Scientist: The target is Head decoration protein D, from unclassified Caudoviricetes: MARHNKIHLGPACENRPQTEDALADVAITPGSFVTYNATNEFVLATEALAVEGRELYVASENWFAGLQVDDDNPADQTMTAYKRNPKEILAALLITGQNITARDTALKVSATDGQLEIATVGTDHVVAYAREVFNNNTGSAQLIAIRPATL

The starting minibinder is: SNPLKILEEVLERLKRAKSVKEAIDYYIRQLTEEVLEELLREAERRGSSRLENLTITMRFLRKKFIEDPNPDRAKQKRIMKNLIKMMEKALNQ

Folding the sequences together gives this model.
Amino acid sequence: MARHNKIHLGPACENRPQTEDALADVAITPGSFVTYNATNEFVLATEALAVEGRELYVASENWFAGLQVDDDNPADQTMTAYKRNPKEILAALLITGQNITARDTALKVSATDGQLEIATVGTDHVVAYAREVFNNNTGSAQLIAIRPATL
Amino acid sequence: SNPLKILEEVLERLKRAKSVKEAIDYYIRQLTEEVLEELLREAERRGSSRLENLTITMRFLRKKFIEDPNPDRAKQKRIMKNLIKMMEKALNQ
Repeated sequence: MARHNKIHLGPACENRPQTEDALADVAITPGSFVTYNATNEFVLATEALAVEGRELYVASENWFAGLQVDDDNPADQTMTAYKRNPKEILAALLITGQNITARDTALKVSATDGQLEIATVGTDHVVAYAREVFNNNTGSAQLIAIRPATL
Repeated sequence: SNPLKILEEVLERLKRAKSVKEAIDYYIRQLTEEVLEELLREAERRGSSRLENLTITMRFLRKKFIEDPNPDRAKQKRIMKNLIKMMEKALNQ
């Protein structure tokens, strides 16, 4: 069972979450950071694309298609992604081998796969801050609560 | 010659590399700045978003690989596996 069972973690009752819909260019795991390609499909973000200044979103699960948070959004089907709003808490994938020891640890997109790793503030392009302490020594990416950085 | 043919050749050699270090060294040597510029121009000419995004990422990673004084080979292995998938997607459109 995933560490979180949904991507939008809160606040549940204050504002409607801002989302966008587009075709998935590839299969995309909920909690992955994504951006638009030139034909307005979602692709996995990379560190290079984030540094280039592409607008980034966080892939959602697709409850309406009967999919759960640990089911990929299938390639070539419509998917939903959340806009990054610093007032909202999202679940996002943290790569294995990352030990988050403090709340508000800065996070960046990893090199190739839309998953997060710990950032070096002042050097790296920060996309989010950790909302929980978690040592991902599990061997696979795991969802963690984050607060998005501003766009 | 043809930058896409160079990319295909790099892809096939990376898939056959016997170690992560071998893959990284080959990657750095073959994807020179000149080749990367030709790939970016080809992506723009074709309107290929996959090739464009791949080329941007490959240039970024080449610099990171060259400048890394203490490489984490497990992390590099994961990066290479994903890069191979990205290359396959870009070449097969």

Colleague: The structures and binding outcomes are all computational predictions, and none has been measured.

Scientist: What does K89I do to the starting design?

Colleague: It is expected to hurt badly. Lys89, in the binder's fifth helix, rests against Val26 in a target loop, while isoleucine only grazes it. The shorter, branched side chain may lack the reach, though that small change hardly explains so large a drop.

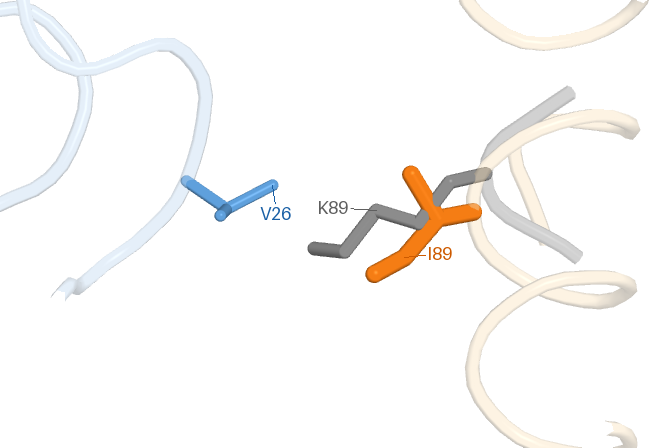
K89I beside target Val26, with the old side chain in gray, the new one in orange and the target in blue. The close-ups each come from a single predicted structure, whose polar contacts are dashed; the text follows the consensus of the predictions, so the two can differ.

Scientist: And F60I, in the binder's fourth helix?

Colleague: That mutant scores far below the starting design, which remains our template. Phe60 lies against Glu47, Ala48 and Val51 on a target helix. With isoleucine, the binder adopts a different pose, and position 60 meets target Asp21 instead. The broad aromatic ring probably helps seat the binder in a way the smaller side chain cannot.

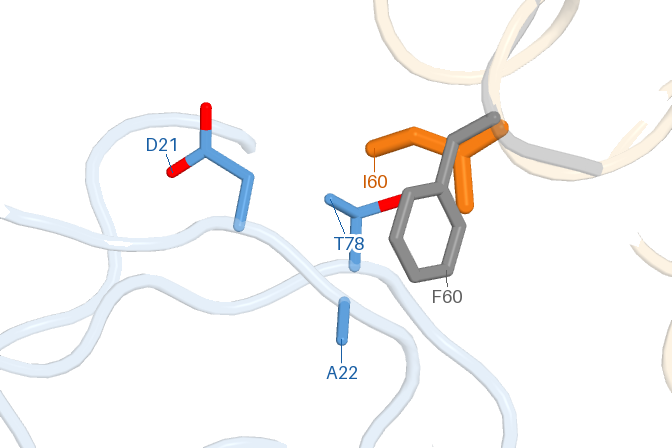
F60I with target Asp21, Ala22 and Thr78, the old binder laid onto the new pose.

Scientist: What about I56D+K64Y+R78M?

Colleague: It is a much poorer predicted binder. In the template, Ile56 contacts target Leu49 and Glu52, Lys64 forms a salt bridge with target Glu47, and Arg78 leans on target Ile95. The mutant has no reliable placement. Aspartate would put negative charge beside a leucine and a glutamate, and tyrosine cannot form the salt bridge, but the blame can't be divided among the replacements.

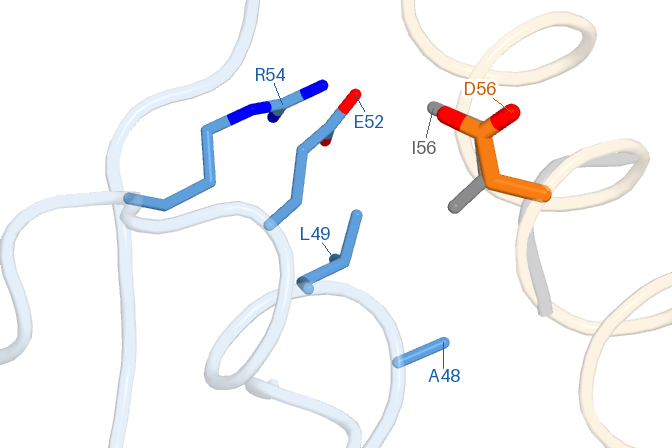
I56D laid onto the earlier pose, with target Ala48, Leu49, Glu52 and Arg54.

Scientist: How does N53P+I56L+R78D fare?

Colleague: It scores about level with the template, so it isn't kept. Pro53 still touches target Leu49 but lacks Asn53's hydrogen bond to target Arg54. Leu56 keeps isoleucine's contacts, while Asp78 has no lasting partner. Elsewhere, binder Glu52 gains a salt bridge to Arg54, binder Ser49 trades its hydrogen bond with the target's Ala38 backbone for one with Asp25, and Lys89 leaves Val26. The gains and losses may cancel.

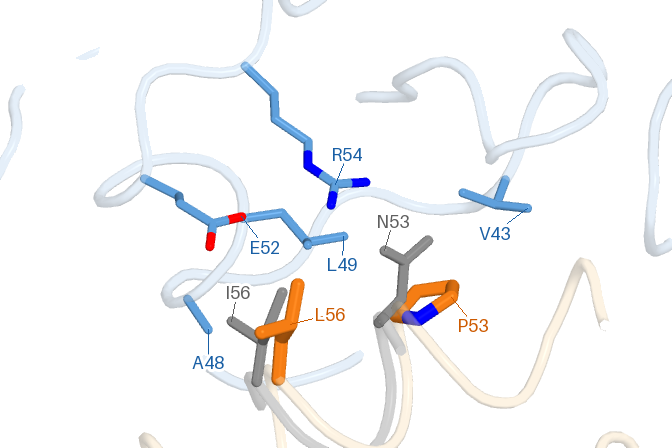
I56L and N53P with target Val43, Ala48, Leu49, Glu52 and Arg54.

Scientist: What happens with K64T alone?

Colleague: By the score it is greatly inferior, and its docking becomes uncertain. Binder Lys64 sits near the like-charged target Lys108, but it also pairs with target Glu47. Threonine is short and neutral, so it removes both the repulsion and the attraction. The attraction seems to matter more, which also fits the mutant containing Tyr64.

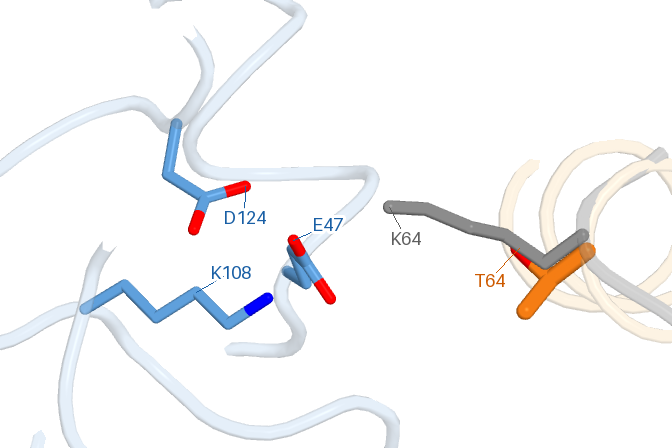
K64T with target Glu47, Lys108 and Asp124.

Scientist: And T57N?

Colleague: The mutant scores below the template. Binder Thr57 nestles against target Thr46 and hydrogen-bonds to it. Asparagine does both too, so the contacts don't explain the decline. Threonine's compact, branched shape may simply fit better.

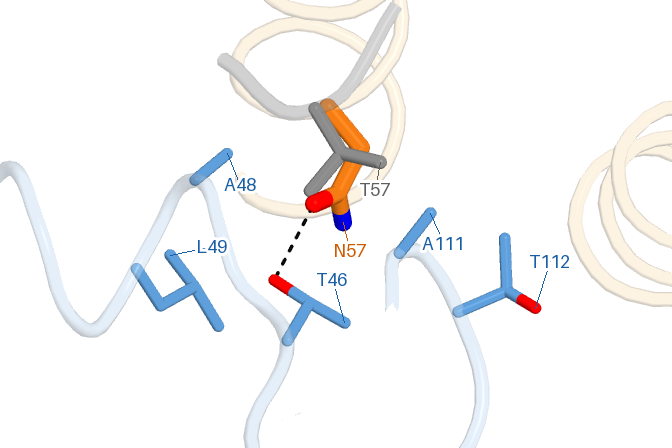
T57N with target Thr46, Ala48, Leu49, Ala111 and Thr112.

Scientist: What does R50Q do?

Colleague: It is expected to hurt a great deal. Arg50, in the binder's fourth helix, forms a salt bridge with Asp25 in a target loop. Glutamine is polar but uncharged, and the mutant finds no dependable pose. That suggests the charge pair anchors the binder.

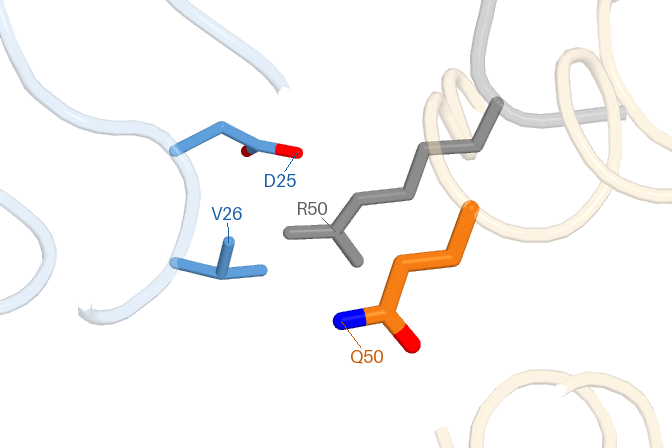
R50Q with target Asp25 and Val26.

Scientist: How about I79V, in the fifth helix?

Colleague: It makes a poorer predicted binder. Valine still meets Ala111 in a target loop, as Ile79 does, but binder Lys89 loses touch with target Val26. Having one less carbon may loosen the fit and let the helix shift.

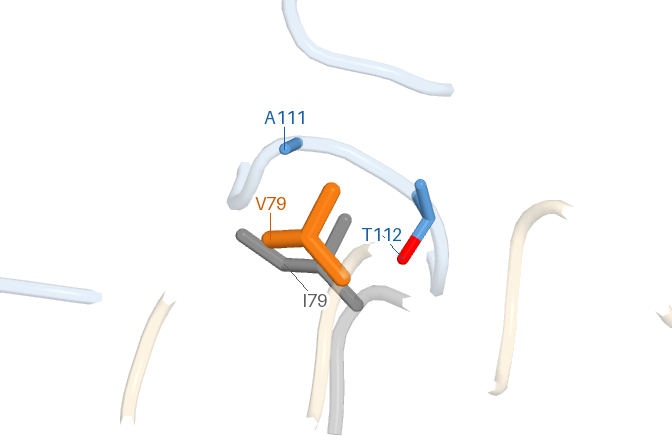
I79V with target Ala111 and Thr112.

Scientist: What comes of N53D?

Colleague: It scores above the template and takes its place. The binder side chain stays against target Leu49, while its hydrogen bond with target Arg54 becomes a salt bridge. Aspartate has nearly asparagine's shape and adds a complementary charge, the likely source of the gain. That comes despite binder Ser49 losing its bond to the target's Ala38 backbone.

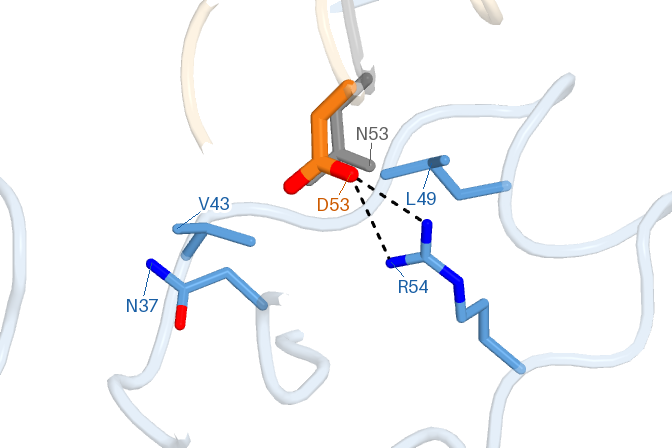
N53D with target Asn37, Val43, Leu49 and Arg54.

Scientist: And K21R on that template?

Colleague: The score hardly moves, so Lys21 stays. This position is in the binder's second helix, where neither side chain makes lasting contact with the target. The swap also preserves the positive charge.

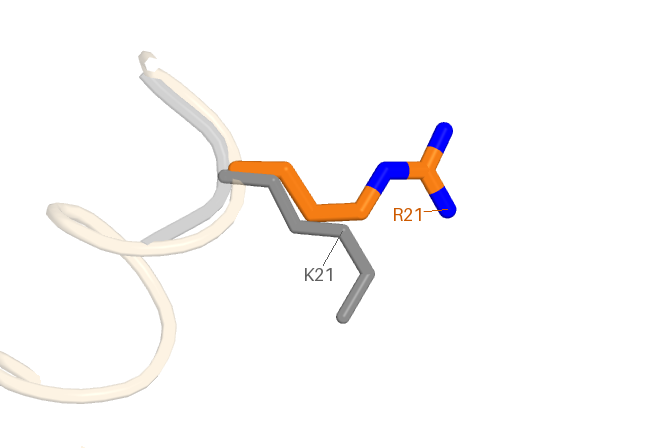
K21R, with no target residue close enough to draw.

Scientist: What about D53N+K75Q+N82F?

Colleague: That combination is far inferior by the score and has no clear docked position. Asn53 gives up the charge pair with target Arg54. Gln75 cannot keep Lys75's salt bridge to target Glu117, although it would ease the repulsion from target Lys108. Phenylalanine cannot supply Asn82's side-chain hydrogen bonds to target Thr112 and Asp113. The starting design docks with Asn53, so the other replacements probably contribute, but they can't be separated.

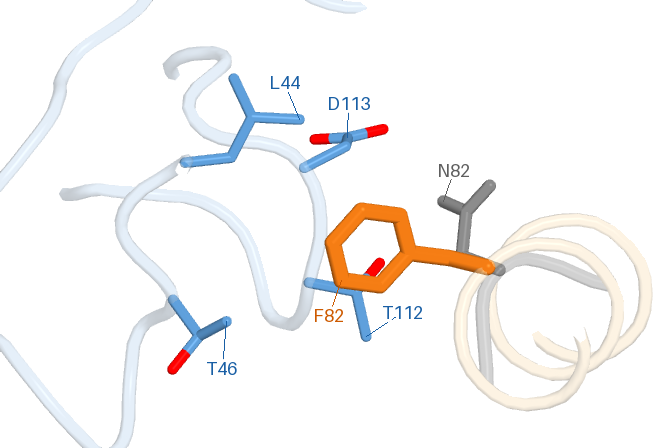
N82F with target Leu44, Thr46, Thr112 and Asp113.

Scientist: How does I56L do by itself?

Colleague: It is expected to hurt. Binder Ile56 touches both Leu49 and Glu52 on the target helix, whereas leucine retains only Leu49. Leucine kept both in the earlier mutant with Pro53 and Asp78, which scored level with its template, so its fit seems to depend on its surroundings.

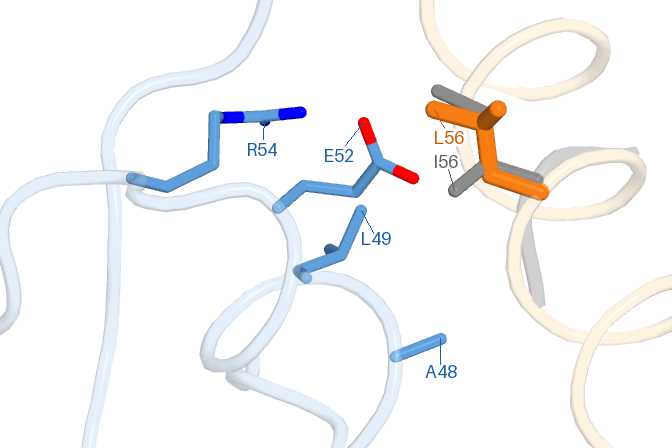
I56L with target Ala48, Leu49, Glu52 and Arg54.

Scientist: And A17S?

Colleague: The mutant is about as good a predicted binder as the template, which stays as it is. Position 17 lies in a binder loop, and neither alanine nor serine engages the target steadily. The added hydroxyl has no apparent partner there.

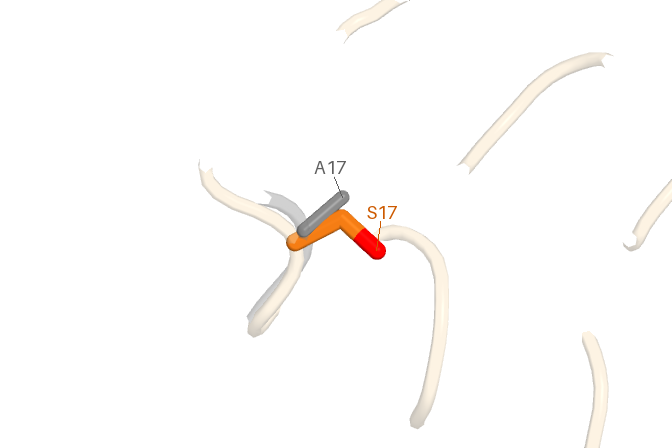
A17S, with no target residue near enough to show.

Scientist: What does R29E+L31F+E52I give?

Colleague: It is superior by the score and becomes the template. The contacts don't show why. Binder positions 29, in the second helix, and 31, in a loop, have no consistent target contact before or after. Binder Ile52 only brushes target Ala38, as the glutamate did. An effect on the binder's own fold or charge distribution is possible, but no single replacement can take the credit.

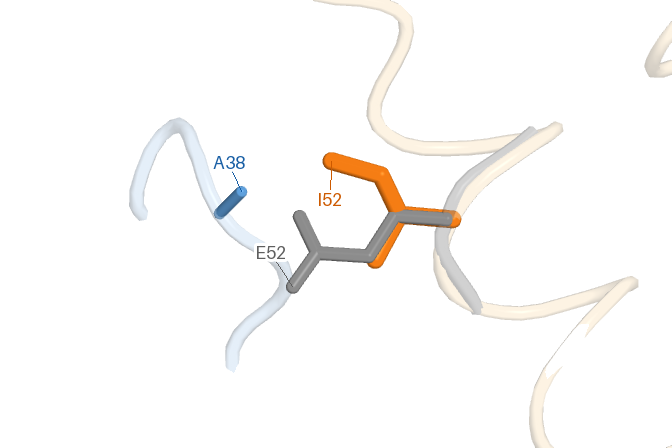
E52I beside target Ala38.

Scientist: What happens with S49L?

Colleague: It scores far below the template. Binder Ser49 tucks against Asn37 on a target strand and hydrogen-bonds to it. With leucine, the prediction can't settle on a pose. The side chain loses its hydroxyl and gains bulk, so this spot probably suits something small and polar.

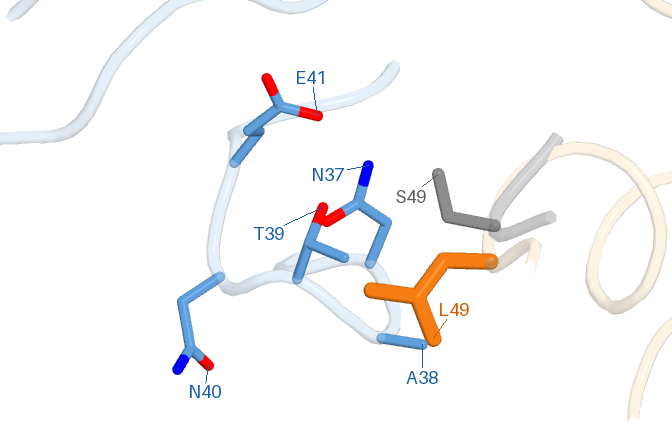
S49L laid onto the earlier pose, with target Asn37, Ala38, Thr39, Asn40 and Glu41.

Scientist: And T57S+N82D+K89R?

Colleague: Together they are expected to hurt severely, and the binder's placement becomes unreliable. Serine lacks the methyl group that Thr57 brings to its contact with target Thr46. Aspartate cannot donate hydrogen bonds as Asn82 can, and it would put negative charge near target Asp113. Arginine brings a larger tip to Lys89's place by target Val26. Each looks conservative, and any could be responsible.

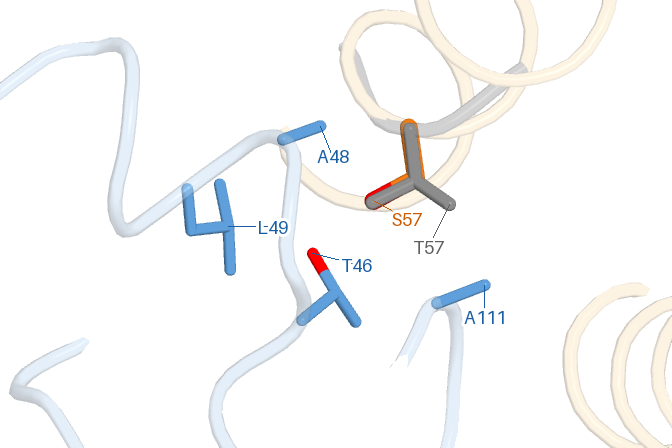
T57S laid onto the earlier pose, with target Thr46, Ala48, Leu49 and Ala111.

Scientist: How does D53R+K75T+R78L compare?

Colleague: It is a far poorer predicted binder, without a trustworthy pose. Arg53 would face target Arg54 with the same charge, where aspartate forms a salt bridge. Thr75 cannot replace lysine's pairing with target Glu117. Binder Arg78 only skims target Ile95, Thr96 and Asp113 in this template, so the two lost charge pairs are the likelier causes, though nothing is isolated here.

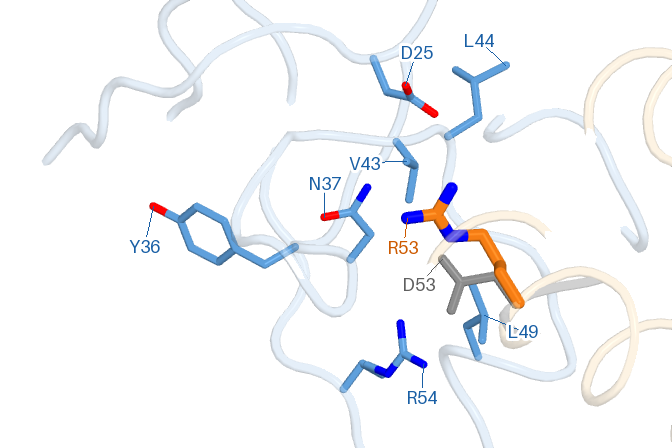
D53R laid onto the earlier pose, with target Asp25, Tyr36, Asn37, Val43, Leu44, Leu49 and Arg54.

Scientist: Which design comes out best overall?

Colleague: The one carrying R29E+L31F+E52I+N53D. It scores far above the starting design and has a confidently predicted interface. Its sequence is: SNPLKILEEVLERLKRAKSVKEAIDYYIEQFTEEVLEELLREAERRGSSRLIDLTITMRFLRKKFIEDPNPDRAKQKRIMKNLIKMMEKALNQ

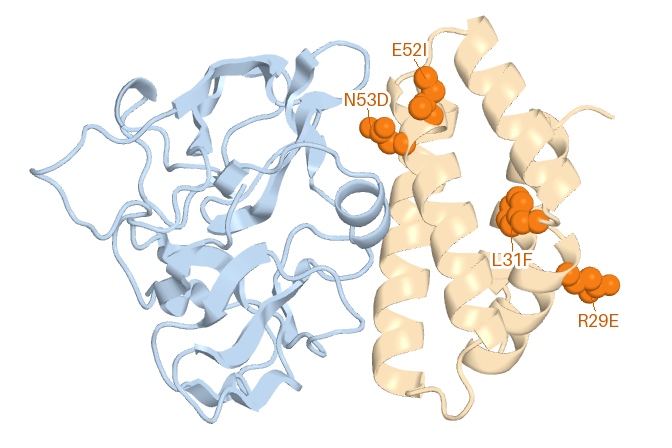
The final complex, with the target in pale blue, the binder in pale orange and the side chains that differ from the start as orange spheres.

Scientist: So what does this target want from a binder?

Colleague: The predictions favor a nonpolar patch supported by matched charges, all on the binder's fourth and fifth helices. Aromatic Phe60 and branched Ile56 cover the target helix from Glu47 to Glu52, while Ile79 and Met86 meet target Ala111 and Thr112. Lys89 reaches target Val26.

The favored charges are positive at binder positions 50 and 64, facing target Asp25 and Glu47, and negative at 53, facing target Arg54. Compact polar side chains supply the hydrogen bonds: binder Ser49 to target Asn37, and binder Thr57 to target Thr46. Binder Lys75, paired with target Glu117, and Asn82, bonded to target Thr112 and Asp113, also look worth keeping, though they are only replaced in combinations.

The predictions argue against neutralizing binder positions 50 or 64, shrinking 60 or 79, or putting a bulky nonpolar residue at 49. Away from the target, positions 17 and 21 tolerate mild changes, but at the interface even a similar side chain, such as leucine at 56 or asparagine at 57, can lower predicted binding.